# Side-chain swaps in a minibinder against a pRiA4b Orf3-like protein

The target is a plasmid pRiA4b Orf3-like domain-containing protein from Gammaproteobacteria, possibly a single domain of it. Its site consists mostly of loops, with contributions from helix and strand, and mixes acidic, aromatic and other side chains.

Target sequence: MEIYTLEITLPFKAKKPWRRVIEVAEDTPLFELHYFIQMMVKFDNDHLYEFHIAKTPGRNTQPIDDEQMLNEVYPLHRSKLFYLFDFGDCWLFQFKKLRKKAEKQPRVKYPRVVESEGRNPRQY

Starting binder, a helical design of 64 residues: RKLSPEERAELLQGLAEFYEEVQAELRRELAKTSSIRDHREIQKELLAIYQEGKAKVEEILAAQ

Structure prediction before any mutation:
Amino acid sequence: MEIYTLEITLPFKAKKPWRRVIEVAEDTPLFELHYFIQMMVKFDNDHLYEFHIAKTPGRNTQPIDDEQMLNEVYPLHRSKLFYLFDFGDCWLFQFKKLRKKAEKQPRVKYPRVVESEGRNPRQY
Amino acid sequence: RKLSPEERAELLQGLAEFYEEVQAELRRELAKTSSIRDHREIQKELLAIYQEGKAKVEEILAAQ
Repeated sequence: MEIYTLEITLPFKAKKPWRRVIEVAEDTPLFELHYFIQMMVKFDNDHLYEFHIAKTPGRNTQPIDDEQMLNEVYPLHRSKLFYLFDFGDCWLFQFKKLRKKAEKQPRVKYPRVVESEGRNPRQY
Repeated sequence: RKLSPEERAELLQGLAEFYEEVQAELRRELAKTSSIRDHREIQKELLAIYQEGKAKVEEILAAQ
């Protein structure tokens, strides 16, 4: 089982740089990633969400089922995975899969944050 | 037949209002539950309802 390294950024919302890098098992369903992101950013998980594939943030998006696992999403060619939370305020999280190799560590729970830049934005 | 700019704006405003109605229902349903599983099922159900309404609006706009 492979551990993916994902860089997460906010292309539209952050007034200051905000970046997280997480390690996540390749067989993680997208709905579990949704819960992890909500916990990581400390939002209330009180809005609709979707995952989609796009080449450009917010343009020509292709929604995908949140039952899909990360190893069914990747590899991507010229496209990226996005997580949209709150269709009114449009919290758009951009994922970039890094080519870093990571092995599962026996006493470590995944997903986990391994790099962090910037303070979390406020949902409200 | 083409929609006027005003008719197009009214259609898009109607979709925005529909989203807010779905979002309000989501908040009411989430207030009744403490289960993570029920939380996700509510979000999925209401997302499907919103996406159906959005698709109808998009069909009208694409017919232009």

Every structure here, like every gain, loss or unchanged result, is computed rather than measured. Each variant makes one swap in the baseline, the best design up to that point, and is compared with it.

## 1. R40K

Q: Binder R40, on helix 2, lies against target F31 and Y35, hydrogen-bonds to Y35 through its backbone, and forms salt bridges with D66 and E67. What does lysine do here?

A: The swap is predicted to weaken binding and is dropped. The binder cannot be placed reliably. Lysine keeps the charge, so arginine's reach and flat guanidinium group probably matter too.

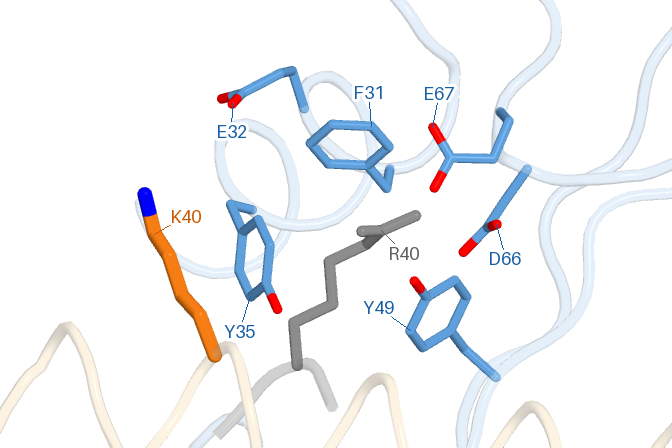
R40K beside target F31, Y35, D66 and E67, with the old side chain gray, the new one orange and target residues blue. These views use one predicted model apiece and draw its polar contacts as dashes; some don't hold up in repeat predictions, and the text doesn't count them.

## 2. Q43H

Q: Binder Q43, on helix 2, hydrogen-bonds to target N45 and the H47 backbone and rests on Y49. How does histidine compare?

A: Predicted binding is about the same, and the baseline stays. Histidine contacts target L48 and Y49 and bonds to the Y49 backbone, while binder H39 lets go of target N45. Gains and losses may cancel.

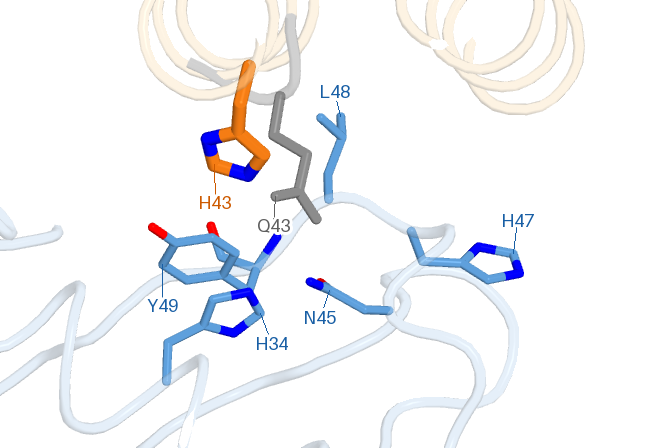
Q43H with target N45, H47, L48 and Y49.

## 3. R27D

Q: Binder R27, on helix 1, forms a salt bridge with target D46 and hydrogen bonds with H47 and Y124. What follows from reversing its charge?

A: The modelled interface fares much as before, and arginine stays. Aspartate only grazes target D46, which suggests that the lost bonds contribute little overall.

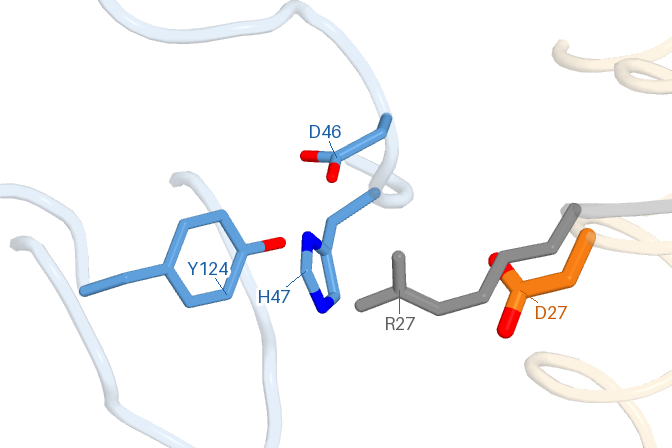
R27D with target D46, H47 and Y124.

## 4. R40P

Q: Binder R40 links target F31 and Y35 with the acidic pair D66 and E67. What happens with proline?

A: The modelled interface deteriorates sharply, and the swap is discarded. No dependable arrangement emerges. Proline cannot make the salt bridges and probably distorts helix 2 as well.

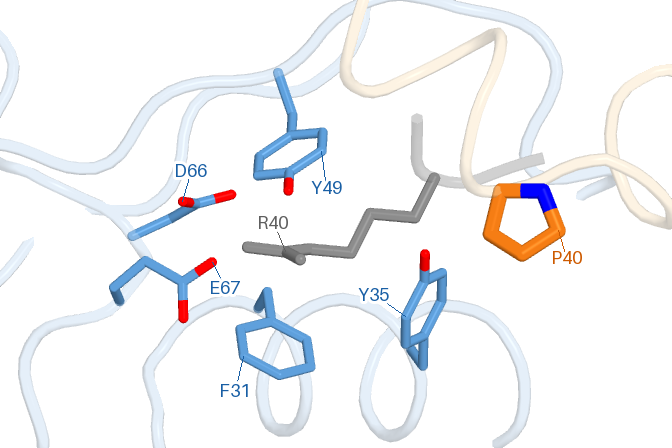
R40P with target F31, Y35, D66 and E67.

## 5. Q23D

Q: Binder Q23, on helix 1, touches target H47 and hydrogen-bonds to it and to the D46 backbone. What does the shorter, acidic aspartate do?

A: It is predicted to strengthen binding, and Q23D enters the baseline. Aspartate keeps the contacts with target H47 and bonds to the L48 backbone. A short hydrogen-bond acceptor seems to suit this loop, despite the like charge of target D86 nearby.

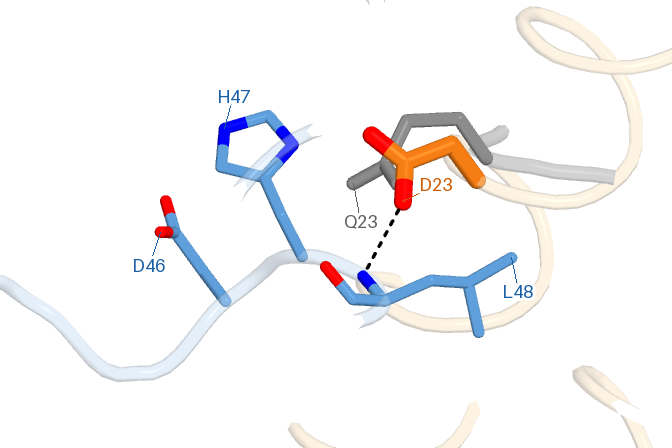
Q23D with target D46, H47 and L48.

## 6. D23P

Q: Binder D23 now bonds to target H47 and the L48 backbone. How does proline fare in its place?

A: Proline is predicted to diminish binding greatly, so aspartate stays. The binder's position becomes uncertain, plausibly because proline offers no side-chain hydrogen bonds and strains helix 1.

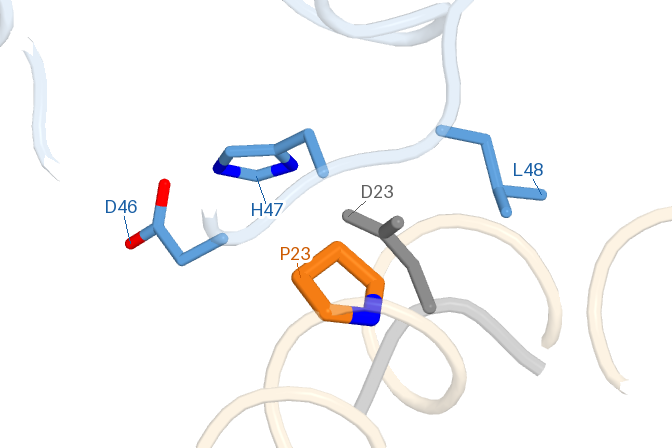
D23P with target D46, H47 and L48.

## 7. Q43W

Q: In this baseline, binder Q43 bonds to the backbone of target H47 and leans on Y49. What does a bulky tryptophan change?

A: Predicted binding holds roughly level, and the swap is not kept. Tryptophan lies against target N45 and Y49, and binder R40 gains a hydrogen bond to that tyrosine. Glutamine, histidine and tryptophan all touch target Y49, which may explain the tolerance.

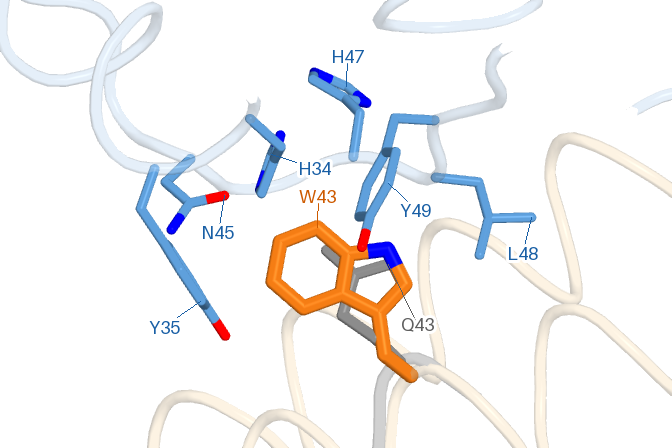
Q43W with target N45, H47 and Y49.

## 8. D23L

Q: Leucine is branched like aspartate, but larger and nonpolar. What if it replaces binder D23, which bonds to target H47 and the L48 backbone?

A: The modelled interface deteriorates, and the baseline stands. Leucine still touches target H47 but makes neither hydrogen bond, and binder Y19 loses contacts with target L48 and D86. Packing alone apparently cannot replace the polar fit.

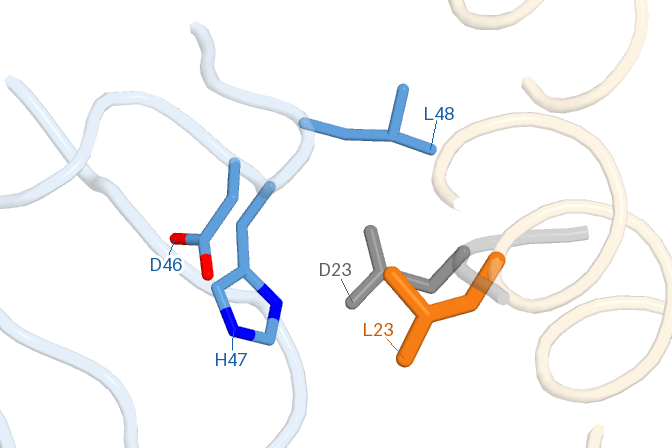
D23L with target D46, H47 and L48.

## 9. I36Y

Q: Binder I36, on helix 2, sits against target Y35. What is the effect of tyrosine?

A: The modelled interface improves, and I36Y is carried forward. The new tyrosine has no lasting contact with the target. Binder R40 and Q43 gain hydrogen bonds to target Y49 and H34 respectively, while binder D23 loses its bond to the target L48 backbone. The benefit may be indirect, but the contacts do not clearly explain it.

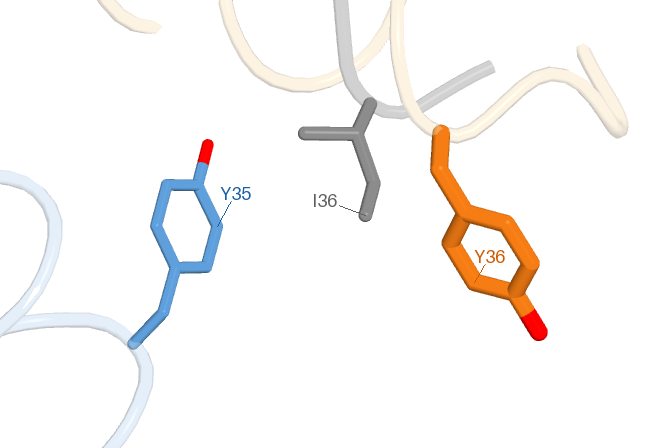
I36Y with target Y35.

## 10. L26I

Q: Binder L26, on helix 1, nestles against target H47 and L48. How does its isomer isoleucine compare?

A: This swap is predicted to weaken binding severely and is dropped. Isoleucine reaches target L48 but no longer H47. Branching closer to the backbone probably spoils a snug fit.

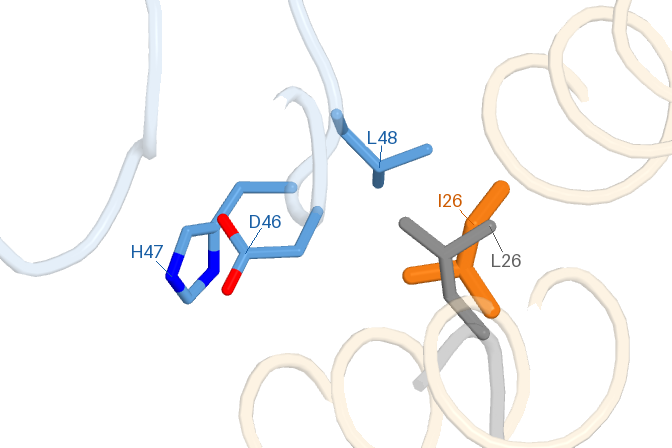
L26I with target D46, H47 and L48.

## 11. D23M

Q: Binder D23 currently touches and hydrogen-bonds to target H47. What does a long, flexible methionine do?

A: The modelled interface deteriorates badly, so aspartate remains. Methionine finds no stable partner, and binder Y19 loses contacts with target L48, D86 and the F87 backbone. As with leucine, a nonpolar residue here seems to unsettle the neighbouring tyrosine.

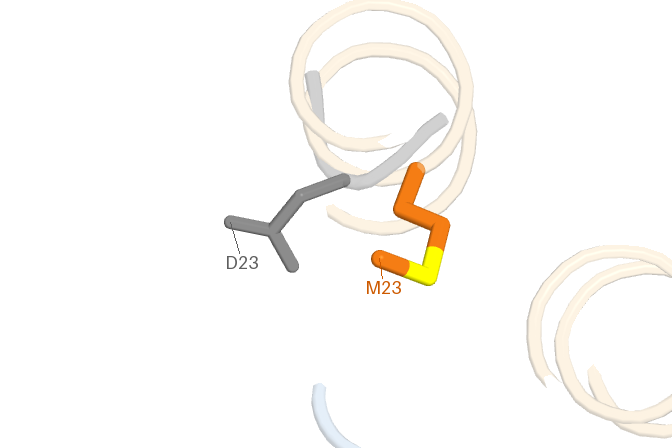
D23M, with the old binder laid onto the new pose and no target residues drawn.

## 12. L47F

Q: Binder L47, on helix 2, contacts target L48 and F87. What changes with phenylalanine?

A: Predicted binding hardly moves, and leucine stays. The ring keeps target F87 and trades L48 for E50 and P63, while binder Q43 loses hydrogen bonds. Either hydrophobic side chain appears adequate.

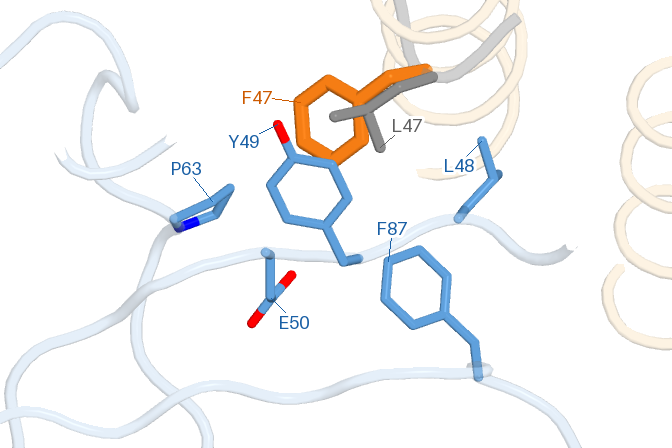
L47F with target L48, E50, P63 and F87.

## 13. Y19L

Q: Binder Y19, on helix 1, rests on target L48 and F87 and hydrogen-bonds to D86 and the backbones of F87 and G88. How does leucine fare?

A: It is predicted to diminish binding steeply and is rejected. Leucine retains only the packing against target F87. The loop likely needs both tyrosine's ring and its hydroxyl.

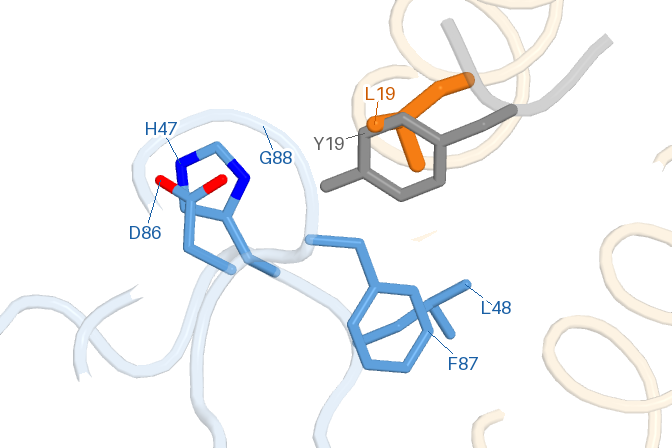
Y19L with target L48, D86, F87 and G88.

## 14. Y50K

Q: Binder Y50, on helix 2, covers target L48 and F87. What happens with lysine?

A: Predicted binding weakens drastically, and tyrosine stays. The model settles on no trustworthy complex. A charged, flexible chain is probably a poor cover for this hydrophobic patch.

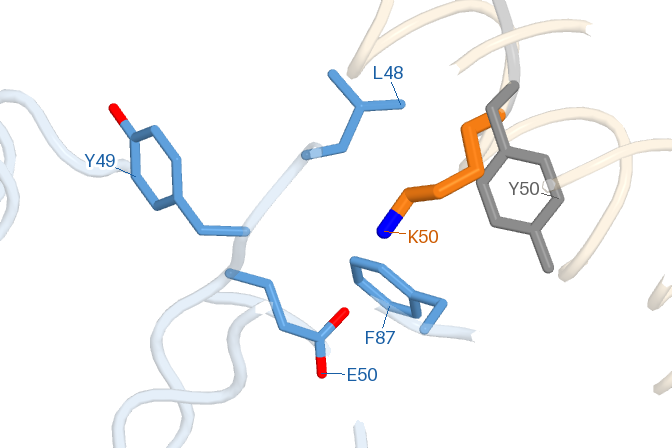
Y50K with target L48, E50 and F87.

## 15. D23F

Q: Binder D23 is a hydrogen-bond partner of target H47. What does an aromatic phenylalanine do beside that histidine?

A: The modelled interface deteriorates greatly, and the baseline is unchanged. No reliable placement is found. The ring cannot supply aspartate's hydrogen bond and may crowd the loop.

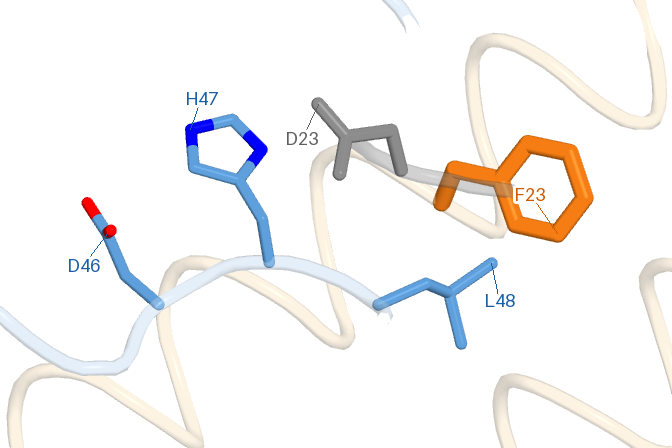
D23F with target D46, H47 and L48.

## 16. K54R

Q: Binder K54, on helix 2, only brushes target N60. How does arginine, with the same charge, compare?

A: Arginine is predicted to boost binding, and K54R joins the baseline. It forms a salt bridge with target E50, which also gains a hydrogen bond from binder Q51 and contact with binder L47. The longer reach probably brings this acid within range.

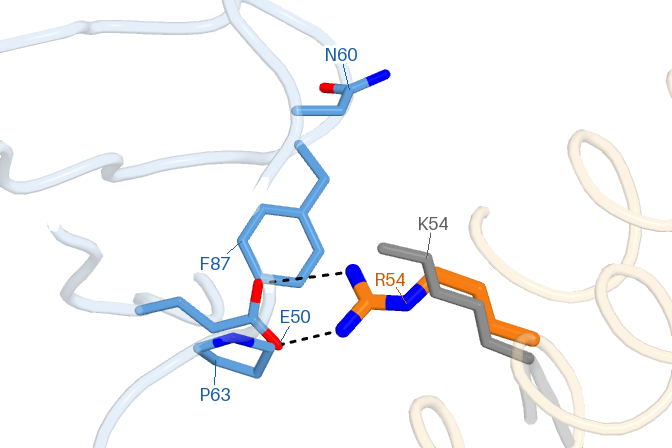
K54R with target E50 and N60.

## 17. L30K

Q: Binder L30, on helix 1, lies against target D46. What does lysine do there?

A: The modelled interface improves, so L30K is kept. Lysine hydrogen-bonds to the backbone of target N45, which binder H39 releases, and binder D23 regains its bond to the target L48 backbone. A positive side chain plausibly suits this polar, acidic stretch better than leucine.

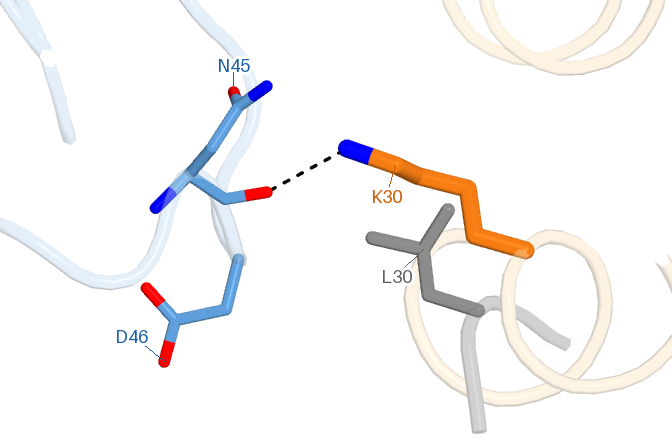
L30K with target N45 and D46.

## 18. Y19K

Q: Binder Y19 now touches target L48, D86, F87 and G88, bonding to D86 and the F87 backbone. What follows from placing lysine here?

A: The swap is predicted to weaken binding greatly and is dropped. Lysine makes a salt bridge with target D86 and a hydrogen bond with H47, but the ring's packing disappears and binder R54 loses its salt bridge to target E50. Charge pairing apparently cannot make up for tyrosine's fit.

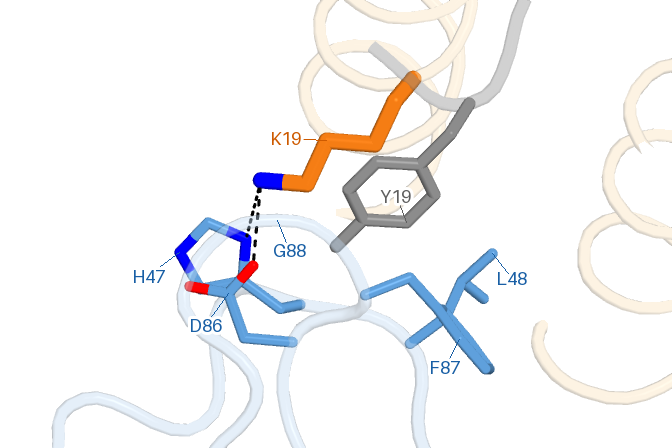
Y19K with target H47, L48, D86, F87 and G88.

## The best design

The top-ranked variant is Q23D+L30K+I36Y+K54R. It is predicted to bind far better than the start, and its interface is modelled with confidence.

Final sequence: RKLSPEERAELLQGLAEFYEEVDAELRREKAKTSSYRDHREIQKELLAIYQEGRAKVEEILAAQ

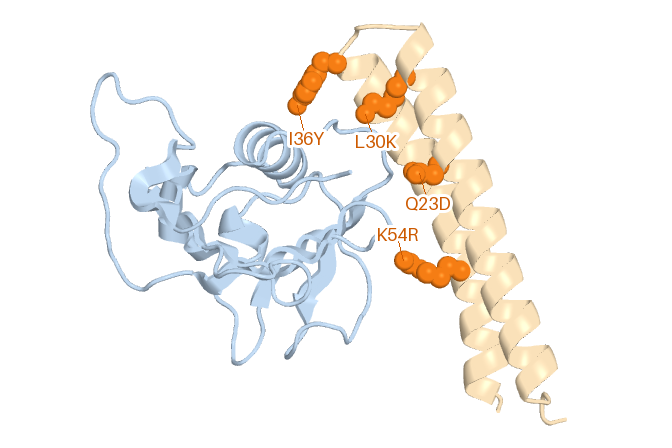
The final complex, with the target pale blue, the binder pale orange and side chains that differ from the start as orange spheres.

## What this target wants

The predictions favor an interface carried by binder positions 19, 23, 26, 40 and 50. Tyrosines at 19 and 50 cover the patch around target F87, with the first also bonding to its loop. A short, polar aspartate at 23 and a leucine at 26 fit against target H47 and L48. Arginine at 40 spans target F31, Y35, D66 and E67.

Around that core, the predictions favor arginine at binder position 54 for target E50, lysine at 30 for the target N45 backbone and, for unclear reasons, tyrosine at 36. Binder positions 27, 43 and 47 tolerate the swaps tried.

The choices to avoid in the binder are proline at 23 or 40, nonpolar side chains at 23, leucine or lysine at 19, and lysine at 50. Even the conservative R40K and L26I are predicted to weaken binding, so the core appears to need matching shape as well as matching charge or hydrophobicity.